# Tuning a minibinder against a DUF2726 protein

The target is a DUF2726 domain-containing protein from Haemophilus haemolyticus.

Target sequence: MNKNDHLDVVILSKYKRKALMNKSEYQLFLRLEKLLSKGYQEFRLFTQISMGEFLESIDKEARFAINSKRVDFLIVDKKGYAVIVIEYQGQGHYQDNAAKRDAVKREVCRKAGVIFLEFQPNYGKAELEFVGENLKRYLIKN

Starting binder: MRRRARRRLREYSPEQVEVARELYRRAKEEYGTVDQAVELDFFQEFRRRTGLNAASFVKLFDAIGELQ

This is the structural model for those sequences.
């Protein structure tokens, strides 16, 4: 199917908007925005970002390994480089979540020097403070 | 550098430092290096066992790393 076929499909289709995030994800987004505004203004927060947008490799198989993967939250520095990935383990994870970690995302971030944090629904102030401390450490090094 | 790192360790109890050392060894074994920020799980365990905050965790890990 080519571009003209896709346009025909869209013309004949119905679409509805949907929320970008569920309630608990949106609460974490707001808390991260507030954190950045309180002394980390040079950082920017993005959501639902494909890993290929902020990670690269010359190896085709390496790119393929992350090609379809997204991260829930991404904090970038003033030059746009990835600093911290945050994955949120939402309310629906109890069936998938007991042993489920995306080892691929974790390992790629480790190799690229991107901090990889997995937040659970019971996260609190301490976890947000940990994000802040990592941003402080990043500013000292860079 | 090493003097400052040793002074930072003395700001904490021997028990608190030992928890940080244990976690540092586990992180290094799992990741091969602790040059980048450590996973949230290690901080959460540190906080649970010591009652200390994120700033203390980072300070202890940095000091332990400098003395390696």
């Amino acid at each position: 199917m080519n571009k003209n076929d896709h346009l025909d499909v869209v013309i004949l289709s119905k679409y509805k908007r949907k929320a970008l995030m569920n309630k608990s994800e949106y609460q974490l987004f707001l808390r991260l925005e507030k954190l950045l505004s309180k002394g980390y203004q040079e950082f920017r927060l993005f959501t639902q970002i494909s890993m290929g947008e902020f990670l690269e490799s010359i190896d085709k198989e390496a790119r393929f390994a992350i090609n379809s993967k997204r991260v829930d939250f991404l904090i970038v520095d003033k030059k746009g480089y990835a600093v911290i990935v945050i994955e949120y383990q939402g309310q629906g994870h109890y069936q998938d979540n007991a042993a489920k970690r995306d080892a691929v995302k974790r390992e790629v971030c480790r190799k690229a020097g991107v901090i990889f944090l997995e937040f659970q629904p019971n996260y609190g102030k301490a976890e947000l403070e940990f994000v802040g401390e990592n941003l402080k450490r990043y500013l000292i090094k860079n | 550098m090493r003097r400052r790192a040793r002074r930072r360790l003395r700001e904490y109890s021997p028990e608190q430092v030992e928890v940080a050392r244990e976690l540092y060894r586990r992180a290094k074994e799992e990741y091969g290096t602790v040059d980048q920020a450590v996973e949230l799980d290690f901080f959460q365990e540190f906080r649970r066992r010591t009652g200390l905050n994120a700033a203390s965790f980072v300070k202890l890990f940095d000091a332990i790393g400098e003395l390696q």

All structures and binding effects described here came from computation rather than experiment.

## The contact surfaces of binder helices 3 and 4

The first candidate combined Gln36→Arg and Ala55→Leu, and was predicted to impair binding. In helix 3, Gln36 had grazed target Arg110, Gly113 and Arg137, whereas Arg36 found no lasting partner, perhaps repelled by those arginines. In helix 4, Leu55 rested against target Glu133 just as alanine had. The starting binder remained the parent sequence.

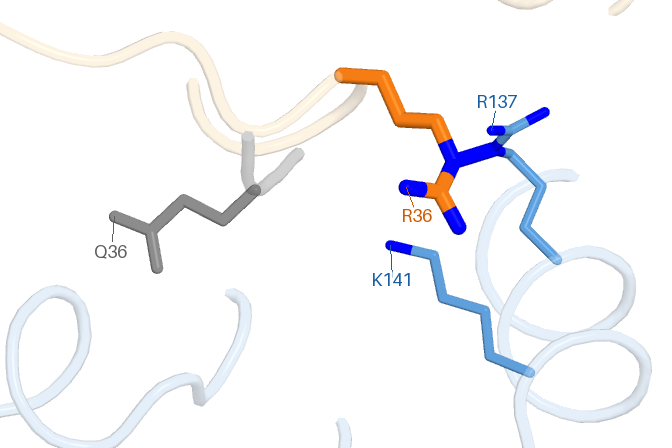
Gln36→Arg near target Arg137 and Lys141, with the old binder laid onto the new pose, the old side chain gray, the new one orange and target residues blue. These views use one predicted model apiece and draw its polar contacts as dashes; the text follows the consensus of the predictions, so the two can differ.

With Glu39→Trp and Phe57→Tyr, predicted affinity decreased. Glu39 had formed a salt bridge with target Arg106, while tryptophan lay against target Arg110 and Phe116 instead. Tyr57 kept its predecessor's contact with target Phe130. The bulky indole, or a hydroxyl added at a nonpolar contact, may have fitted poorly, and neither swap was kept.

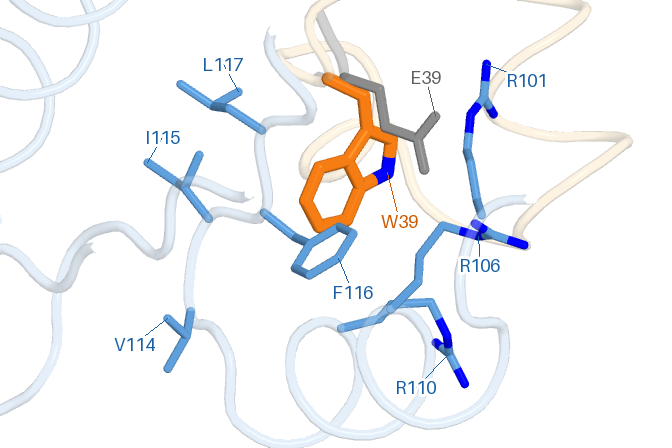
Glu39→Trp with target Arg106, Arg110 and Phe116.

Ala54→Gly with Ala55→Val gave a large predicted loss and was discarded. Ala54 had nestled against target Glu129, Phe130 and Glu133, with Ala55 also touching Glu133. The new binder could not be placed reliably, so its contacts offered no explanation. Both flexible glycine and β-branched valine favor helices less than alanine does, which may have unsettled helix 4.

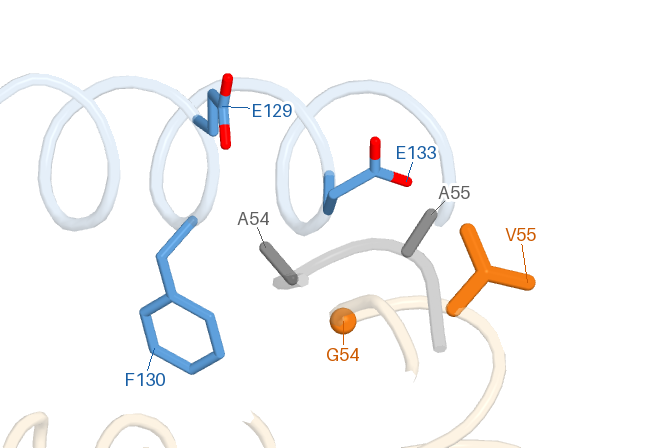
Ala54→Gly and Ala55→Val beside target Glu129, Phe130 and Glu133.

Pairing Ala37→Leu with Phe43→Met was predicted to be very harmful, so the parent sequence stood. In helix 3, Ala37 had only brushed target Ile115, and leucine leaned on target Arg137. Met43 retained the contacts with target Ala126 and Phe130, though a flexible chain might fill that space less well than a flat ring. The contacts alone did not account for so large a drop.

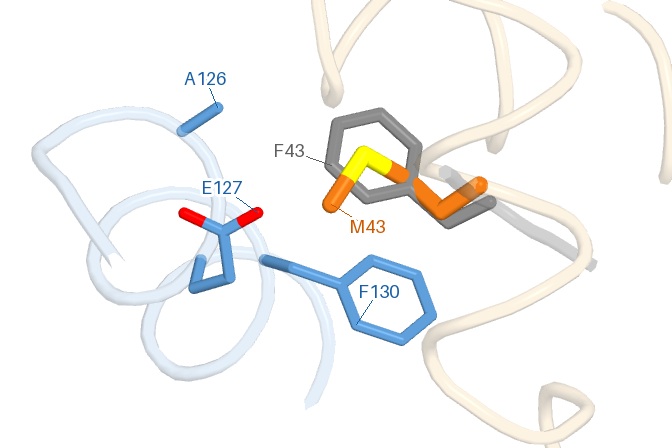
Phe43→Met with target Ala126, Glu127 and Phe130.

## Around target Phe130 and the neighboring strand

Leu40→Phe and Val58→Leu together were predicted to improve binding. Leu40 had touched target Phe119, Glu127 and Phe130, and phenylalanine extended that reach to Leu117 and Glu118 on the target's strand. Val58 had skimmed target Glu133 and Arg137, whereas leucine settled against Phe130 and Arg137. The larger side chains probably covered this partly hydrophobic surface more fully. The binder also shifted, and its Asp41 replaced Glu39 as the salt-bridge partner of target Arg106. This candidate became the parent sequence.

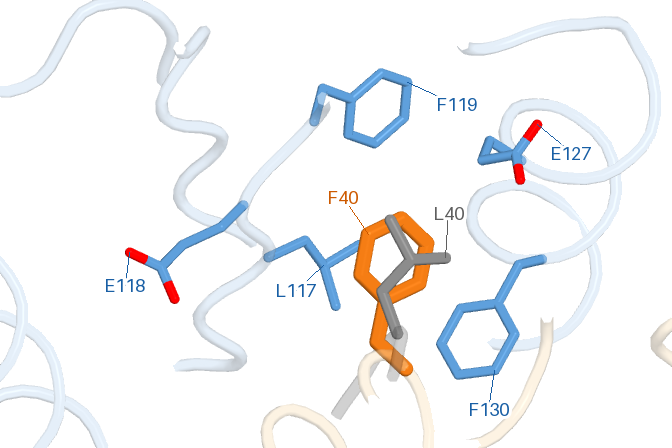
Leu40→Phe among target Leu117, Glu118, Phe119, Glu127 and Phe130.

A predicted gain came from Gln36→Pro with Gln44→Lys, and both were carried forward. Proline kept the contact that Gln36 by then made with target Ile115, and its rigid ring may have suited the start of helix 3. Lys44 turned a hydrogen bond with target Glu127 into a salt bridge, matching the acidic surface there. Binder Arg47 and Ala54 gained a salt bridge and a backbone hydrogen bond, respectively, with target Glu129, although Asp41 lost its bridge to target Arg106.

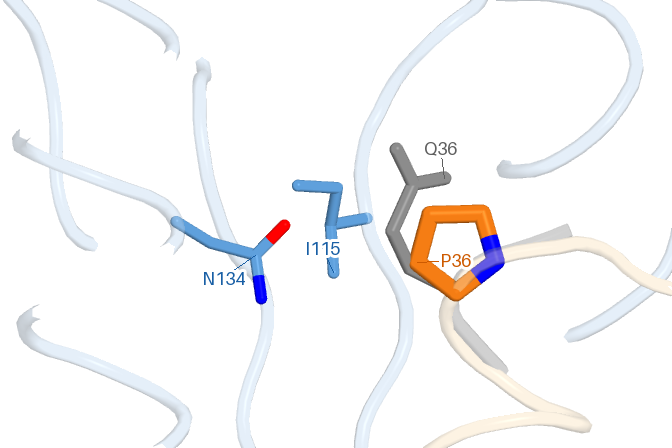
Gln36→Pro near target Ile115 and Asn134.

For Ala54→Leu with Asp62→Glu, predicted affinity fell sharply, and the pair was dropped. Ala54 had sat close to target Glu129 and Glu133, while Asp62, further along helix 4, had paired with target Arg137. No dependable binding arrangement emerged. Since glutamate preserved the charge, crowding by leucine was a plausible but untested cause.

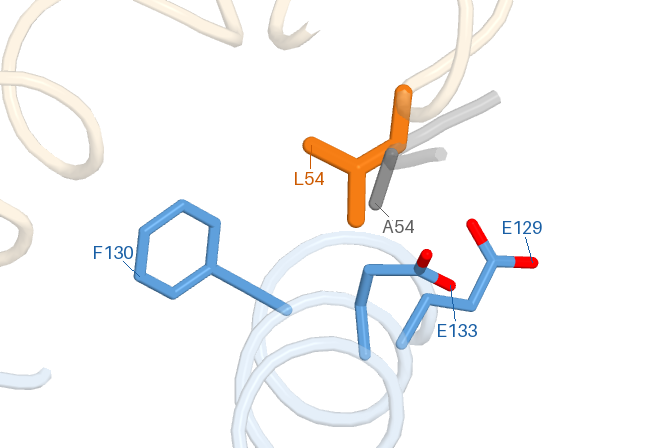
Ala54→Leu beside target Glu129, Phe130 and Glu133.

The candidate carrying Phe40→Glu, Ala54→Val and Leu58→Phe was predicted to impair binding severely and was not kept. Its position on the target was too uncertain for contacts to be read. Glutamate may have been costly where the Phe40 ring had lain among target Leu117, Phe119 and Phe130, with acidic Glu118 and Glu127 alongside. The other swaps added bulk where helix 4 already met the target.

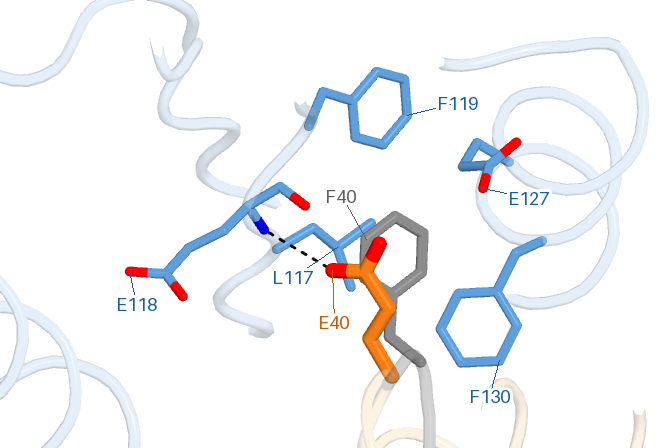
Phe40→Glu with target Leu117, Glu118, Phe119, Glu127 and Phe130.

Phe40→Tyr plus Asp62→Asn produced a large predicted loss, leaving the parent sequence unchanged. Tyrosine preserved the ring's contacts and added a hydrogen bond to the backbone of target Glu118. Neutral Asn62, however, let go of target Arg137, and binder Arg47 and Ala54 lost their polar links to target Glu129. The new hydrogen bond apparently could not offset these losses or the possible cost of burying a hydroxyl.

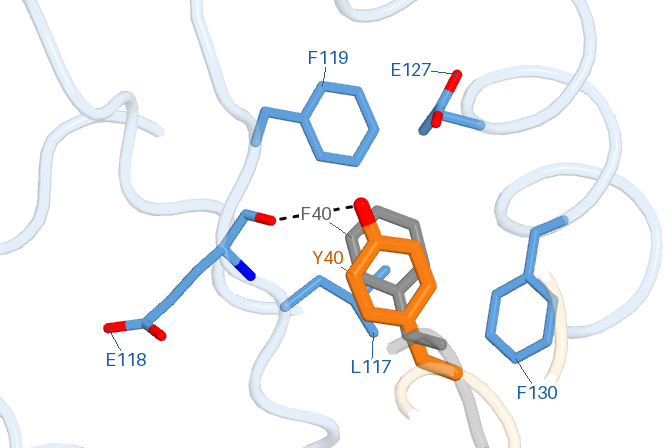
Phe40→Tyr with target Leu117, Glu118, Phe119, Glu127 and Phe130.

## Target Phe116 and Arg106

Predicted affinity increased with Ala37→Ser, Glu39→Gln and Asp41→Glu. Ala37 had been in only faint contact with the target's strand, but serine lay against Phe116 and hydrogen-bonded to its backbone. Gln39 maintained the contact Glu39 had made with target Phe130, now without a charge beside the ring. Asp41 had scarcely reached target Arg106, whereas the longer glutamate formed a salt bridge, despite also approaching target Glu118. Any of these changes could have contributed, and all entered the parent sequence.

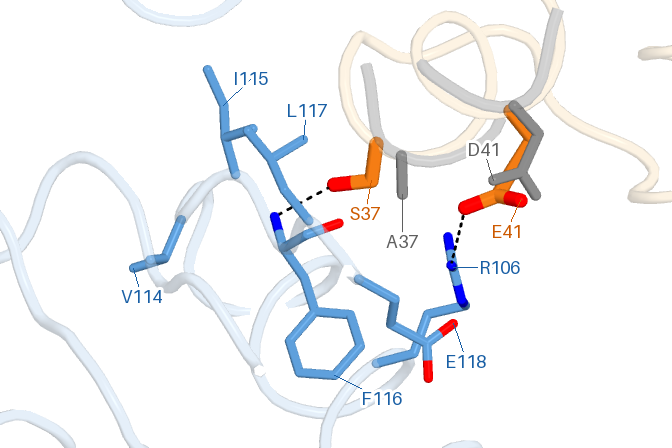
Ala37→Ser and Asp41→Glu near target Arg106, Phe116 and Glu118.

Ser37→Tyr with Ala55→Val was predicted to be strongly harmful and was set aside. Tyrosine hydrogen-bonded to target Arg101 and Glu118 and touched Arg106 and Phe116, but serine's backbone hydrogen bond disappeared, as did the bridge from binder Glu41 to target Arg106. Val55 almost lost touch with target Glu133. The large ring may have disturbed its neighbors, though valine at 55 had also featured in an earlier steep predicted loss.

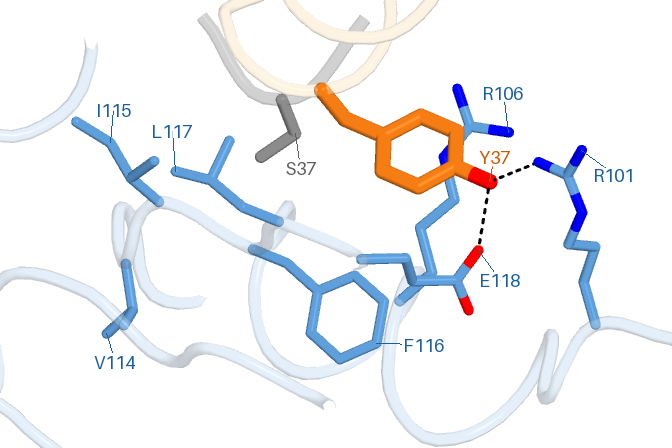
Ser37→Tyr near target Arg101, Arg106, Phe116 and Glu118.

## Along the target helix from Ala126 to Arg137

A steep predicted loss followed Glu41→Ile, Ala54→Glu and Leu58→Gln, and none was retained. Isoleucine could not replace the salt bridge to target Arg106. Glu54 gained a bridge to target Arg137 but brought its negative charge close to target Glu133. Polar Gln58 held on to Arg137 while giving up Phe130 and Glu133, and binder Phe57 also lost Phe130. Uncovering that aromatic residue probably contributed.

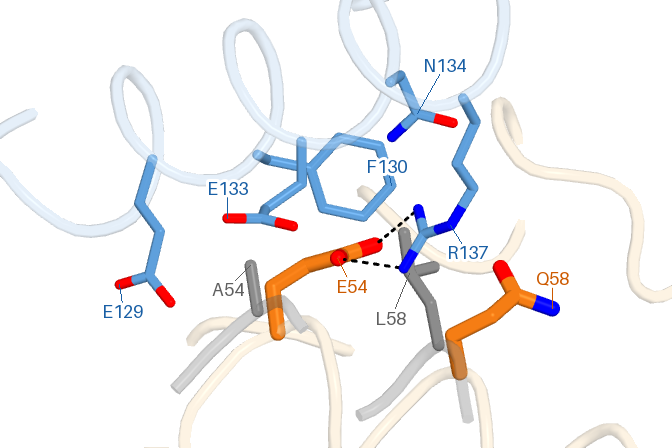
Ala54→Glu and Leu58→Gln with target Glu129, Phe130, Glu133 and Arg137.

Ala54→Ser and Leu58→Phe were predicted to impair binding greatly, so the parent sequence stayed. Serine only grazed target Ala126 and Glu129, lacking alanine's backbone hydrogen bond to Glu129 and its contact with Glu133. Phe58 touched the same target residues as leucine, but binder Ala55 came away from target Glu133. This end of helix 4 seemed to sit less snugly, whichever swap was responsible.

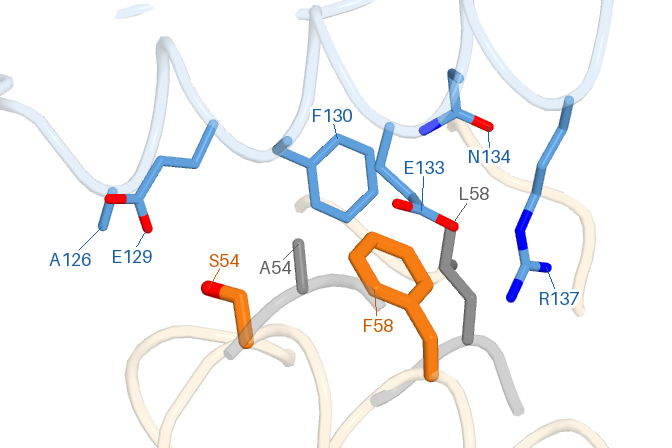
Ala54→Ser and Leu58→Phe with target Ala126, Glu129, Phe130, Glu133 and Arg137.

Predicted affinity decreased when Lys44→Arg accompanied Asp62→Asn, and both were rejected. Arginine kept the salt bridge to target Glu127 and added a hydrogen bond to the backbone of target Asn122. Asn62 retained only a slight touch with target Arg137. Losing aspartate's charge pair seemed the likelier cause, although it was not tested alone.

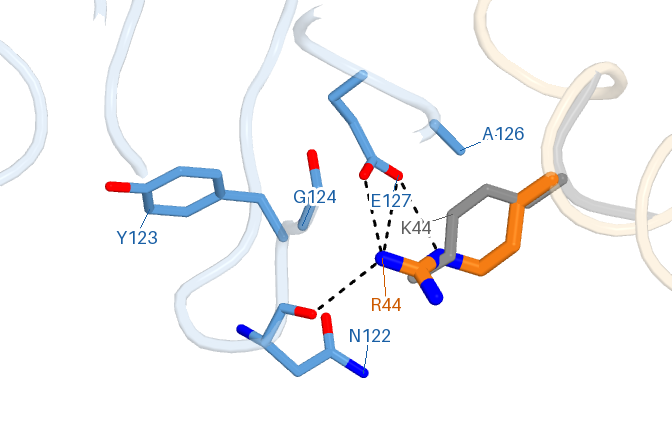
Lys44→Arg near target Asn122 and Glu127.

Phe42→Ile with Arg47→His was predicted to be harmless, though no improvement, and the parent sequence was retained. Neither residue at binder position 42 engaged the target consistently. His47 stayed against target Ala126 but lacked arginine's salt bridge to Glu129. That bridge may have been dispensable, or its loss offset by small contact changes elsewhere.

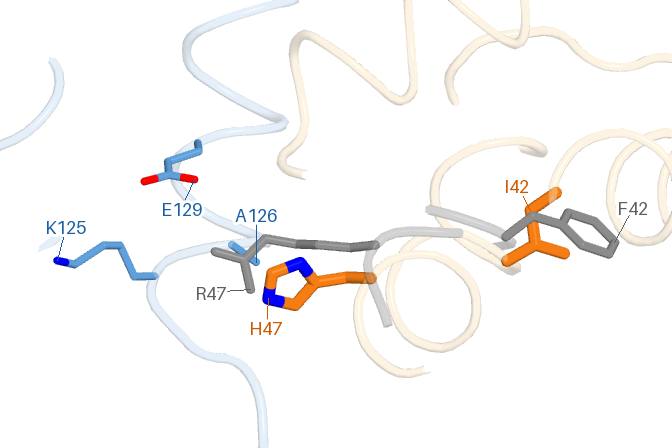
Phe42→Ile and Arg47→His, with target Lys125, Ala126 and Glu129.

Combining Leu58→Phe, Lys59→Gln and Asp62→Leu brought a predicted loss, and the swaps were not adopted. Phe58 kept target Arg137 but lost Phe130 and Glu133, so the bigger side chain reached less of the target. Gln59 gave up lysine's marginal contact with Arg137, and Leu62 could not sustain the salt bridge to it. Poorer packing and the missing charge may both have mattered.

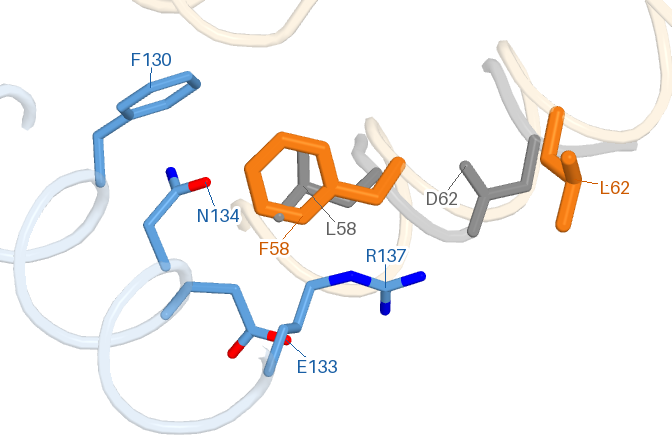
Leu58→Phe and Asp62→Leu near target Phe130, Glu133 and Arg137.

## What the target wants from a binder

The best design carried Gln36→Pro, Ala37→Ser, Glu39→Gln, Leu40→Phe, Asp41→Glu, Gln44→Lys and Val58→Leu. It was predicted to bind far better than the starting binder, through a confidently modelled interface.

Final binder: MRRRARRRLREYSPEQVEVARELYRRAKEEYGTVDPSVQFEFFKEFRRRTGLNAASFLKLFDAIGELQ

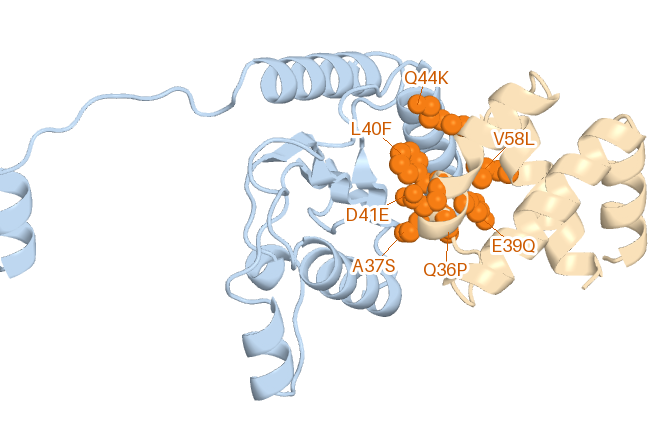
The whole final complex, with the target pale blue, the binder pale orange and side chains that differ from the start as orange spheres.

The predictions favored nonpolar cover for target Phe130, supplied by binder Phe40, Phe43, Phe57 and Leu58, with neutral Gln39 alongside and Phe40 reaching across to target Leu117 and Phe119. Along the target's strand they favored compact residues: Pro36 against Ile115, and Ser37 bonded to the Phe116 backbone. Small, helix-forming alanines suited binder positions 54 and 55, beside target Glu129 and Glu133. Around this core, opposite charges paired binder Glu41 with target Arg106, Lys44 with target Glu127, and Asp62 with target Arg137. The salt bridge from binder Arg47 appeared less important.

The predictions argued against replacing either of those alanines, putting bulk at 37, placing polar groups at 40 or 58, enlarging Leu58 to phenylalanine, or giving up Asp62. Every candidate changed more than one residue, so these preferences are inferences from combinations. An added hydrogen bond or salt bridge often accompanied a predicted loss when existing contacts were disturbed.